Designing a nanobody against the chaperone FimC

This site on the Chromobacteriaceae chaperone protein FimC asks a binder to cover nonpolar strand and loop surfaces while also satisfying the exposed backbone and polar side chains among them. Burying the first kind of surface tends to help, while burying the second without a partner carries a cost. All structures and binding effects here are computed estimates that only experiments could confirm.

Target sequence: MKQAVWRGALALAIAGSAWTGAASAGVVVSGTRVVYKAEDREVTVKVNNPGKEPSLVQVWADKGNEKSVPDTADAPFLIMPPIFRVDPAKGQTLRLTFTGADLPKERESVFWLNVLDVPPLPKAASEQRNFMQVAFRSRIKLFYRPVGLPGTPDEAADKLSWSLLPQAGGKGYMLRASNQAAYHVSLNRAVLLVGKHEYETDGGMVPPGGSHDFALKDLKLKPEGALKLNYESINDYGAPVAHSISLAH

Starting nanobody: QVQLVESGGGSVQAGGSLRLSCAASGSTSSILAMAWFRQAPGKGREGVAVIAFYASYADAVKGRFTISQDNAKNTLYLQMNSLKPEDTAMYYCAALGSDSDSSDLIGPKAYNYWGQGTQVTVSS

Backbone model:
């Protein structure tokens, strides 16, 4: 009898955790969103430089134009300081102040804080710096939250209404999330369980009083019976929150 | 050791234009950022425009002034259009070297190197 040698050394390559994003070694923004409550006079955002070189940082806020620049910044916030240097192992606190624009009072508004990290050029490249300069841009959701909104952000995430819908042209199915609350609901993902199979969406955001459609790329046949939906929201602190519901179809 | 020399100042009527230049010489490879400041009589030195990856402007000059640079000539420019009497000031070119102790590029304390200034006078 030939011995079956188990190569049972399961090399669990969860390489995702070894990623350590430090390969780009840029500035790090504390948190993945900013909540500006209307009763606050300002809010703060911390930016740290864990790298070994100084960085120049430029910051601005926009209403959703992903191609915005500081000169086209259009969100109603004053950001101080708007341009700064952050030395290695140091940080800078940004102060955001609402400028008093006329925004809806019965629902949350969303804006984006841009943080542009401009590391120095190497000395060898400084003679051609315009061709060699690299910058890294982070876009962070900035929520303006009026006083006295009904419910809570956590309740909004938990109480999303879901529908399974066919995509046009026979392209499979999608999930529609509907949000009756006054708060935005950000989702990392949603996973539809059909028997032993799982079908995943990309992330997205469901606006207050609105809806968002999440494609289920691999689901081609109409599933039968009651379905389970697991989805992961992101709370005010950037933490994932799991939700599980039965989806009637 | 960086030397900065401004030019292009002068007198102009309100609504007119001027173009300031700042020639940088010496150890220019150590410059991290450049800016224009101004100082009116009896007032502190205030930021006008900063160029890093993107340009940034004081509110009072937005849409009227444009900062730019020519890296091949180590020259910083300030195009000033639609000039107003309140733009009257001594204008300074400033550069941030790697040795700066301050991090806030809006304020003058961040900048290690300064030109001697060029006067801009806008008459009504």
């Amino acid at each position: 009898m030939k011995q079956a040698v188990w190569r049972g050394a399961l090399a669990l390559a969860i390489a995702g955790s070894a990623w350590t994003g430090a390969a780009s070694a840029g500035v790090v923004v504390s948190g993945t969103r900013v909540v500006y409550k209307a009763e606050d006079r300002e809010v703060t955002v911390k930016v740290n430089n864990p790298g070994k070189e100084p960085s120049l940082v430029q910051v601005w806020a926009d209403k959703g134009n992903e191609k915005s620049v500081p000169d086209t910044a259009d969100a109603p916030f004053l950001i101080m300081p708007p341009i700064f240097r952050v030395d290695p192992a140091k940080g800078q606190t940004l102060r955001l102040t609402f400028t008093g624009a006329d925004l809806p009072k019965e629902r949350e508004s969303v804006f984006w804080l841009n943080v542009l990290d401009v590391p120095p050029l190497p000395k060898a490249a400084s003679e051609q710096r315009n061709f060699m300069q690299v910058a890294f841009r982070s876009r962070i959701k900035l929520f303006y939250r009026p006083v006295g909104l009904p419910g809570t952000p956590d309740e909004a995430a938990d109480k999303l209404s879901w529908s399974l819908l066919p995509q046009a042209g026979g392209k499979g199915y999608m999930l529609r999330a509907s949000n009756q609350a006054a708060y935005h609901v950000s989702l990392n993902r949603a996973v539809l369980l059909v028997g032993k199979h799982e079908y995943e969406t990309d992330g997205g955001m469901v606006p207050p009083g609105g809806s968002h459609d999440f494609a289920l790329k691999d689901l081609k046949l109409k599933p039968e019976g009651a379905l389970k939906l697991n989805y992961e929201s992101i709370n005010d602190y950037g933490a994932p929150v799991a939700h599980s519901i039965s989806l009637a179809h | 050791q960086v030397q900065l020399v401004e030019s292009g100042g002068g007198s102009v009527q309100a609504g007119g234009s001027l173009r300031l230049s700042c020639a940088a010489s010496g150890s220019t490879s150590s410059i991290l950022a450049m800016a224009w400041f101004r100082q009116a009589p009896g007032k502190g030195r205030e930021g006008v425009a900063v160029i890093a990856f993107y340009a940034s402007y004081a509110d009072a000059v937005k849409g009227r002034f444009t900062i730019s640079q020519d890296n091949a000539k180590n020259t910083l420019y300030l195009q000033m259009n639609s000039l107003k009497p309140e733009d009257t000031a001594m204008y300074y070119c400033a550069a941030l070297g790697s040795d700066s102790d301050s991090s806030d590029l809006i304020g003058p304390k961040a900048y290690n190197y300064w030109g001697q200034g060029t006067q801009v006078t806008v008459s009504s």

Numbering runs sequentially along each chain, without an antibody scheme. Initially, the binder's CDR2 loop lies against target Gln58, Trp60 and Leu116, and CDR3 follows target Pro82 to Arg85. Each round makes replacements in the baseline, the best design so far.

Round 1. Leu96His and Ile106Phe alter CDR3, where Leu96 grazes target Leu56 and Arg85, and Ile106 rests on target Pro82. Predicted affinity is higher, and both are kept. His96 hydrogen-bonds to Arg85, while Phe106 covers target Ile83 as well as Pro82. Either the polar partner or the broader nonpolar contact could account for the gain.

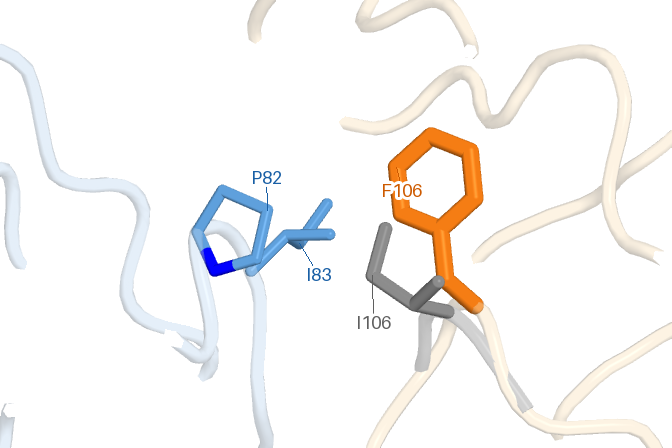
Ile106Phe beside target Pro82 and Ile83, with the old side chain gray, the new one orange and target residues blue. These views use one predicted model apiece and draw its polar contacts as dashes; the text counts only contacts that most of the models share.

Round 2. Ser103Leu and Phe106Arg replace a serine that pairs backbones with target Arg85 and the ring on target Pro82 and Ile83. The combination is predicted to be neutral, so the baseline stands. Leu103 keeps the pairing and leans on Arg85, while Arg106 trades Ile83 for target Met80. Gains and losses may cancel.

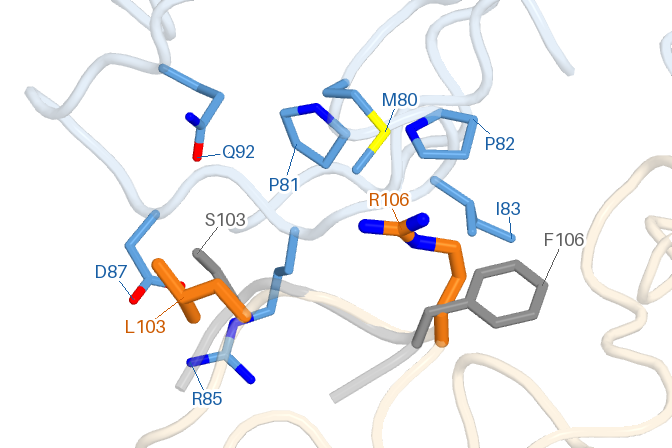
Ser103Leu and Phe106Arg near target Met80, Pro82, Ile83 and Arg85.

Round 3. Ser102Ala removes a CDR3 hydroxyl from a residue that only brushes target Arg85. Computed binding goes up, and Ala102 joins the baseline. It makes no steady target contact here, so the contacts leave the gain unexplained.

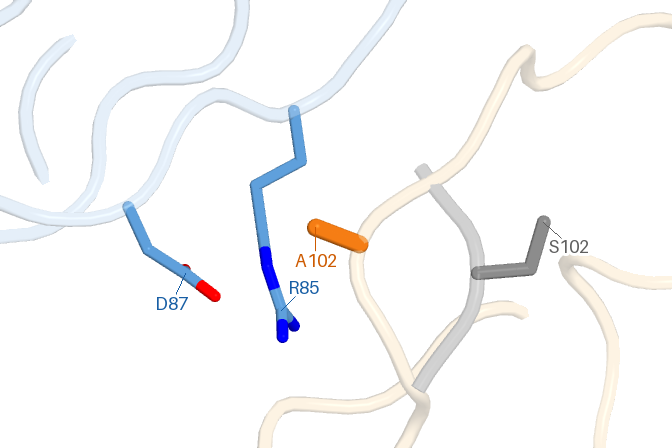
Ser102Ala near target Arg85 and Asp87.

Round 4. Asp104Tyr and Leu105Ile change neighbours in CDR3. Asp104 touches target Pro81, while Leu105 sits against target Leu56, Ile83 and Phe84 and pairs backbones with Ile83. Predicted binding is far weaker, and both are discarded. The complex cannot be modelled reliably, so it is unclear whether tyrosine's bulk or isoleucine's branching near the backbone is responsible.

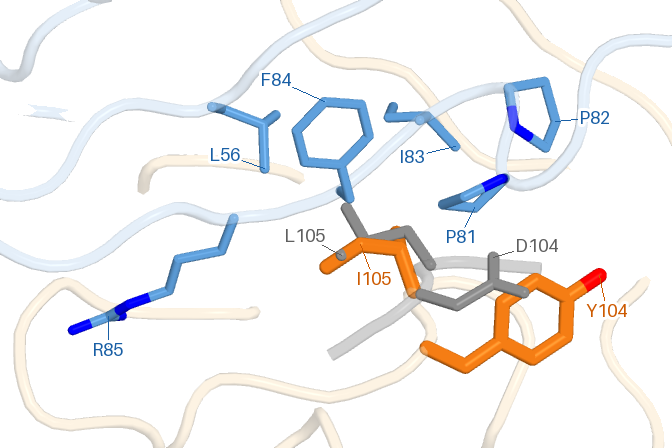
Asp104Tyr and Leu105Ile by target Leu56 and Pro81 to Arg85.

Round 5. Phe53Gly strips away a CDR2 ring that lies on target Leu116, Val118 and Ala135, at a position whose backbone bonds to target Gln58. Predicted affinity is much lower, and Phe53 stays. Glycine retains the bond but leaves the patch uncovered, and CDR3 loses contacts with target Leu56, Pro81 and Pro82. The ring probably both buries nonpolar surface and steadies the wider interface.

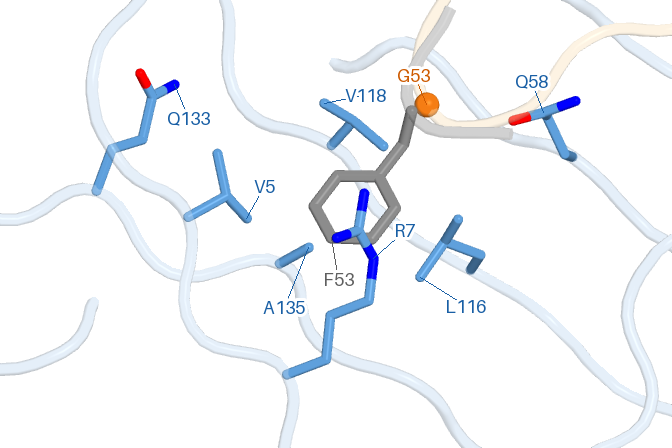
Phe53Gly opposite target Gln58, Leu116, Val118 and Ala135.

Round 6. Tyr57His changes a CDR2 residue resting on target Asp71, and Leu105Trp enlarges the leucine against target Leu56, Ile83 and Phe84. The design comes out far behind in the prediction and is dropped. His57 gains hydrogen bonds to Asp71, but Trp105 loses Leu56 and the backbone pairing with Ile83, although it still bonds to that backbone. Binder Val50 leaves Ile83, and Gly97 and Ser100 release target Arg85, suggesting that tryptophan's bulk displaces CDR3.

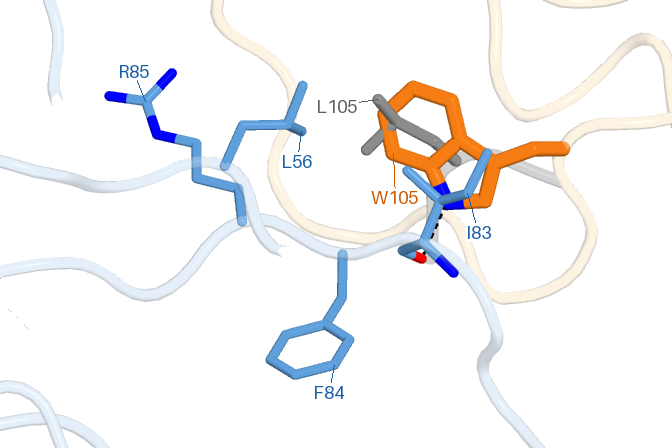
Leu105Trp among target Leu56, Ile83, Phe84 and Arg85.

Round 7. Tyr54Leu, His96Leu, Gly107Thr and Asn112Asp come together. Tyr54 covers target Trp60, Val69, Pro70 and Leu116, His96 bonds to target Arg85, and the other two have no steady contact. Computed binding falls sharply, and none is retained. Leu54 misses Val69, Leu96 cannot bond to Arg85, and binder Phe53 loses its bond to target Gln58. These losses plausibly add up, though effects from the other two cannot be excluded.

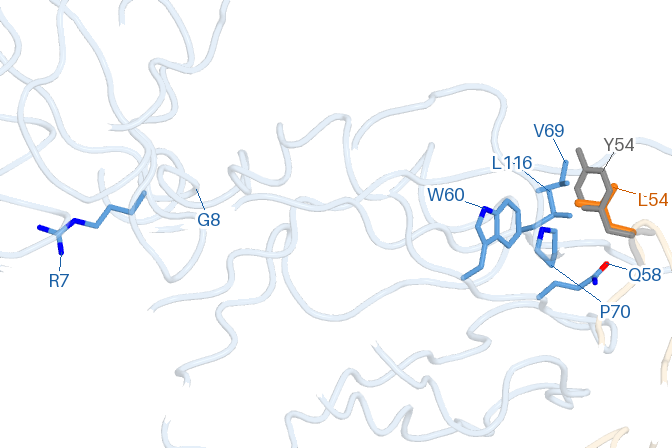
Tyr54Leu facing target Gln58, Trp60, Val69, Pro70 and Leu116.

Round 8. Ala55Arg and Tyr57Arg add positive charge to CDR2, where Ala55 skims target Pro70 and Asp71, and Tyr57 rests on Asp71. Predicted affinity is essentially unchanged, as is the baseline. Both arginines form salt bridges with Asp71, which may only repay the cost of shedding water and ordering long side chains.

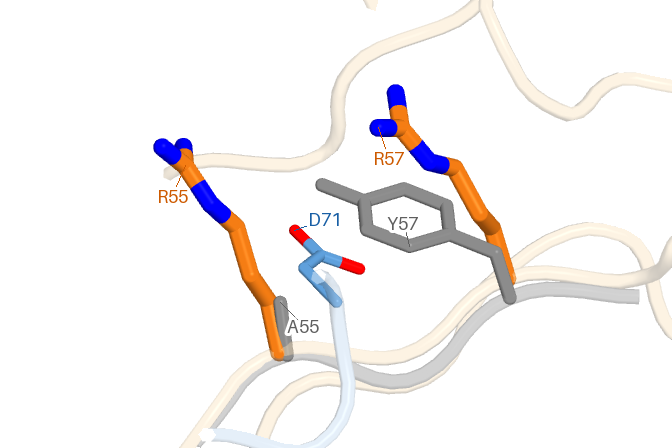
Ala55Arg and Tyr57Arg around target Asp71.

Round 9. Tyr54Phe removes the hydroxyl from the ring on target Trp60, Val69, Pro70 and Leu116, and Ser103Gly trims the residue paired with target Arg85. The pair is predicted to be beneficial and is carried forward. Both residues preserve their contacts, though binder Ala52 eases off target Leu56. Phenylalanine may suit the nonpolar patch better, or glycine may relax the loop.

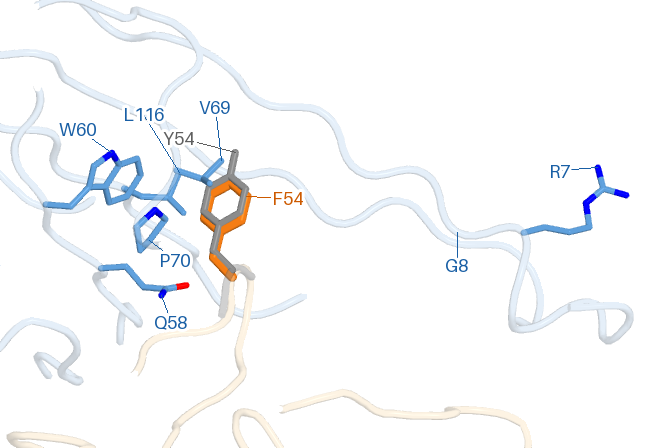
Tyr54Phe against target Trp60, Val69, Pro70 and Leu116.

Round 10. Phe54Leu, Ser56Glu, His96Gln and Leu105Phe span both loops. Phe54 covers the target's Trp60 patch, Ser56 grazes target Gln58 and Pro82, His96 bonds to and rests on target Arg85, and Leu105 lies against target Leu56, Ile83 and Phe84. Predicted binding is much weaker, so all are set aside. Glu56 bonds to Gln58, Gln96 still bonds to Arg85, and Phe105 adds contact with Arg85, but binder Ser98 loses its bond there. Leu54 gives up target Trp60 and Val69, making it a likely contributor, as in round 7.

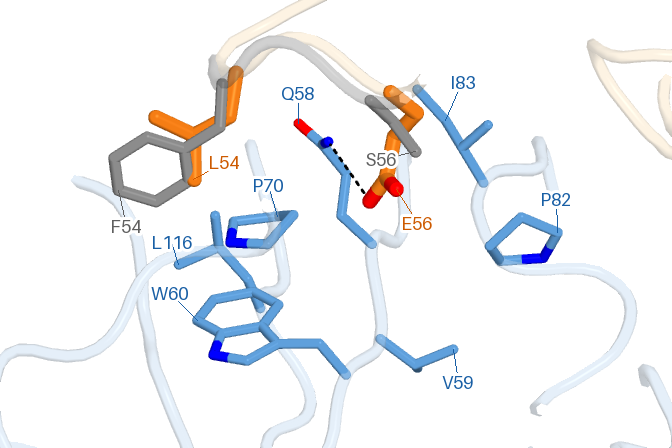
Phe54Leu and Ser56Glu near target Gln58, Trp60, Pro70, Ile83 and Leu116.

Round 11. Phe53Trp enlarges the ring on target Leu116, Val118, Gln133 and Ala135, and Ser100Glu changes a CDR3 residue whose backbone bonds to target Arg85. Computed binding goes down, and the baseline holds. Both keep their partners, but the binder shifts position. Accommodating the larger ring could be the cause, though the contacts do not settle it.

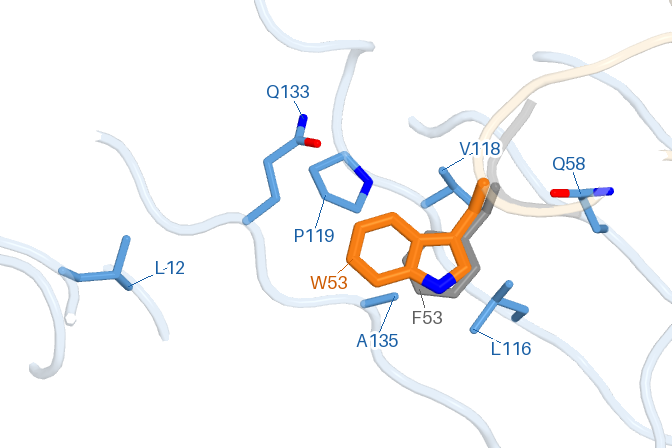
Phe53Trp over target Leu116, Val118, Gln133 and Ala135.

Round 12. Val50Ala, Phe53Leu, Ala102Leu and Phe106Leu alter nonpolar contacts. Val50 touches target Ile83, Phe53 covers the target's Val118 patch, Ala102 now rests on target Arg85, and Phe106 covers target Pro82 and Ile83. The set is predicted to be strongly deleterious and is rejected. No dependable binding arrangement emerges. Shrinking several contacts at once may remove too much support.

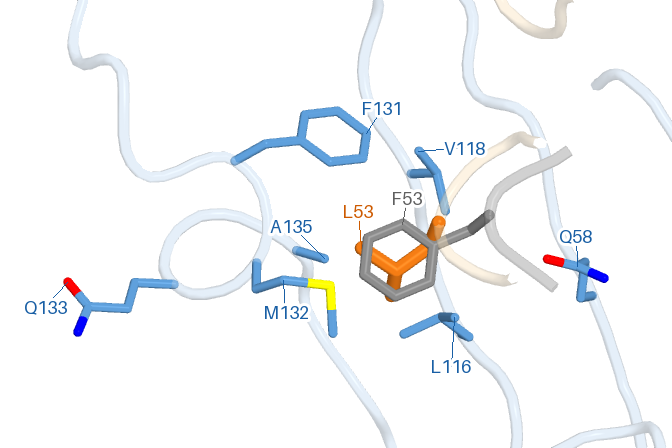
Phe53Leu by target Gln58, Leu116, Val118, Gln133 and Ala135.

Round 13. Ala55Asp and Tyr57Phe change residues beside target Pro70 and Asp71, respectively, while Ser98Tyr and Gly103Lys change residues whose backbones bond to target Arg85. Predicted affinity is far lower, and nothing is kept. Lys103 forms a salt bridge with target Asp87 but approaches positive Arg85, and Asp55 sits near negative Asp71. The binder shifts, taking its Ala102 off Arg85 and its Leu105 off target Leu56. Repulsion between like charges may contribute.

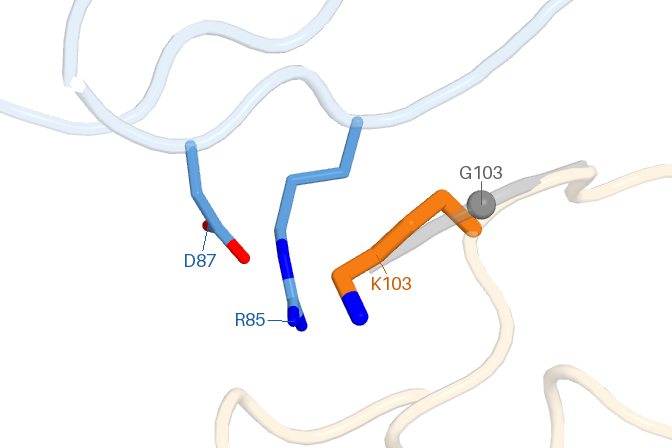
Gly103Lys beside target Arg85 and Asp87.

Round 14. Ala52Gly, Tyr57His, Gly97Thr and Ser98Leu are combined. Ala52 lightly touches target Leu56, Gln58 and Ile83, Tyr57 rests on target Asp71, and the backbones of Gly97 and Ser98 bond to target Arg85. This design comes out ahead in the prediction and becomes the baseline. Gly52 and Thr97 keep similar contacts, His57 hydrogen-bonds to Asp71 through backbone and side chain, and Leu98 exchanges its bond for contact with target Pro54. The new contacts may outweigh binder Leu105 leaving Leu56. His57's presence here also points to Trp105 as the problem in round 6.

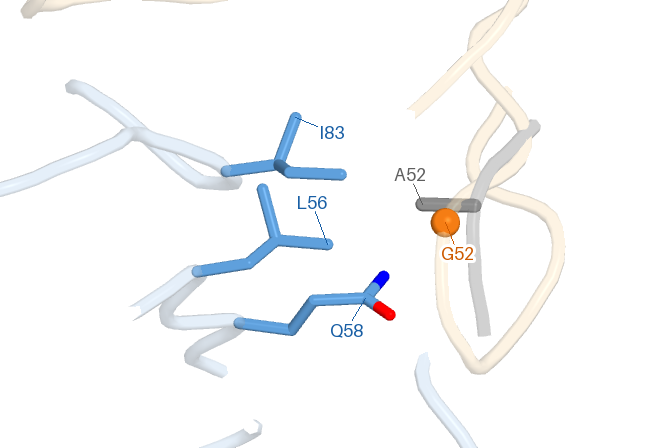
Ala52Gly next to target Leu56, Gln58 and Ile83.

Round 15. Ser29Asn, His96Phe, Thr97Ile and Asp104Leu change a CDR1 serine with no steady contact, two residues bonded to target Arg85, and the aspartate on target Pro81. Computed binding drops steeply, leaving the baseline in place. Phe96 and Ile97 no longer bond to Arg85, while Leu104 still touches Pro81 and binder Leu98 reaches target Pro120. Depriving the arginine of polar partners is the likeliest cost.

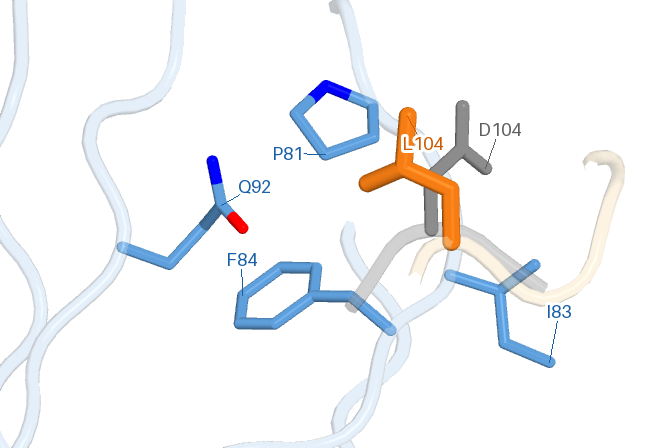
Asp104Leu near target Pro81, Ile83, Phe84 and Gln92.

Round 16. Phe53Tyr adds a hydroxyl to the ring on the target's Val118 patch, and Ala55Gly trims a residue skimming target Pro70 and Asp71. Predicted binding is weaker, and neither is adopted. The binder shifts, with Tyr53 bonding to the backbone of target Pro119 and Leu121, Gly55 making no steady contact, and Phe54 leaving target Gln58, Trp60 and Val69. The hydroxyl may draw CDR2 from its seat to find polar partners.

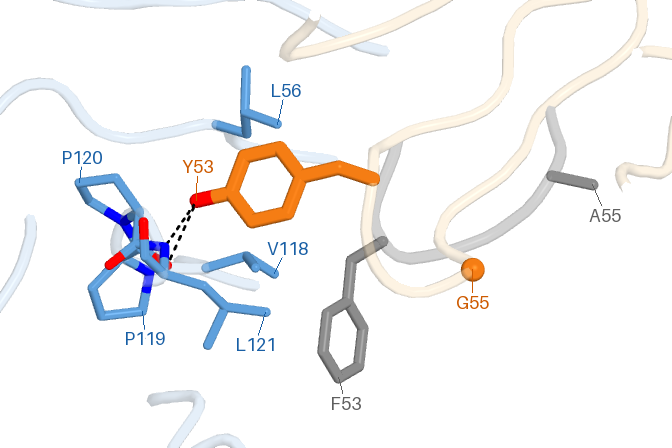
Phe53Tyr and Ala55Gly, with the old binder overlaid on the new pose, near target Leu56 and Val118 to Leu121.

Round 17. Phe54Ser and Leu98Ile replace the ring on the target's Trp60 patch and the leucine on target Pro54. The design falls far behind in the prediction and is discarded. Ser54 adds a bond to target Gln58 but abandons the patch, Ile98 trades Pro54 for a backbone bond to target Arg85, and binder Phe53 loses target Gln58 and Ala135. The new bonds apparently cannot replace the buried nonpolar surface.

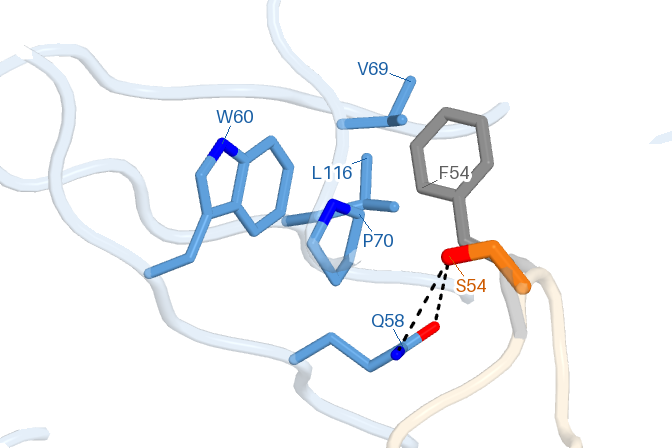
Phe54Ser facing target Gln58, Trp60, Val69, Pro70 and Leu116.

The best design is the round 14 baseline, with a confidently modelled interface and far stronger predicted binding than the start. It carries Ala52Gly, Tyr54Phe, Tyr57His, Leu96His, Gly97Thr, Ser98Leu, Ser102Ala, Ser103Gly and Ile106Phe.

Final sequence: QVQLVESGGGSVQAGGSLRLSCAASGSTSSILAMAWFRQAPGKGREGVAVIGFFASHADAVKGRFTISQDNAKNTLYLQMNSLKPEDTAMYYCAAHTLDSDAGDLFGPKAYNYWGQGTQVTVSS

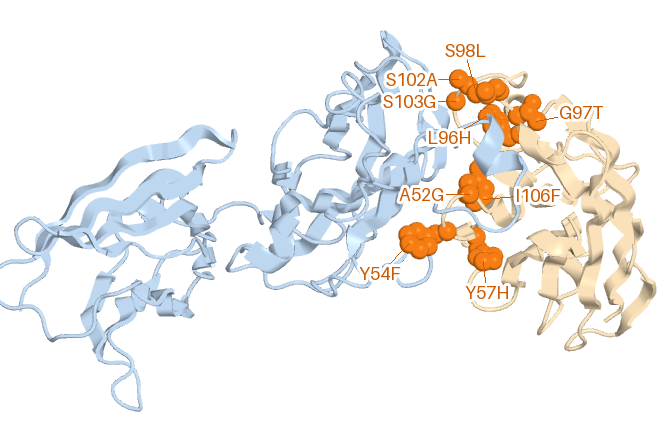
The final complex, with the target pale blue, the binder pale orange and side chains that differ from the start as orange spheres.

The predictions favor phenylalanines at binder positions 53 and 54, covering the target's Val118 and Trp60 patches while their backbones bond to Gln58. In CDR3, they favor a hydrogen-bonding His96 and backbone partners for target Arg85, a small Ala102, and Leu105 and Phe106 along target Pro82 to Phe84. Binder His57 at target Asp71 and Leu98 at target Pro54 fit this picture, though only the effects of Ser102Ala and Phe53Gly are isolated. The predictions argue against shrinking either CDR2 phenylalanine and, less directly, against enlarging Phe53, replacing Leu105, putting nonpolar residues at binder position 96 or bringing like charges together. Added salt bridges to target Asp71 bring no clear predicted gain.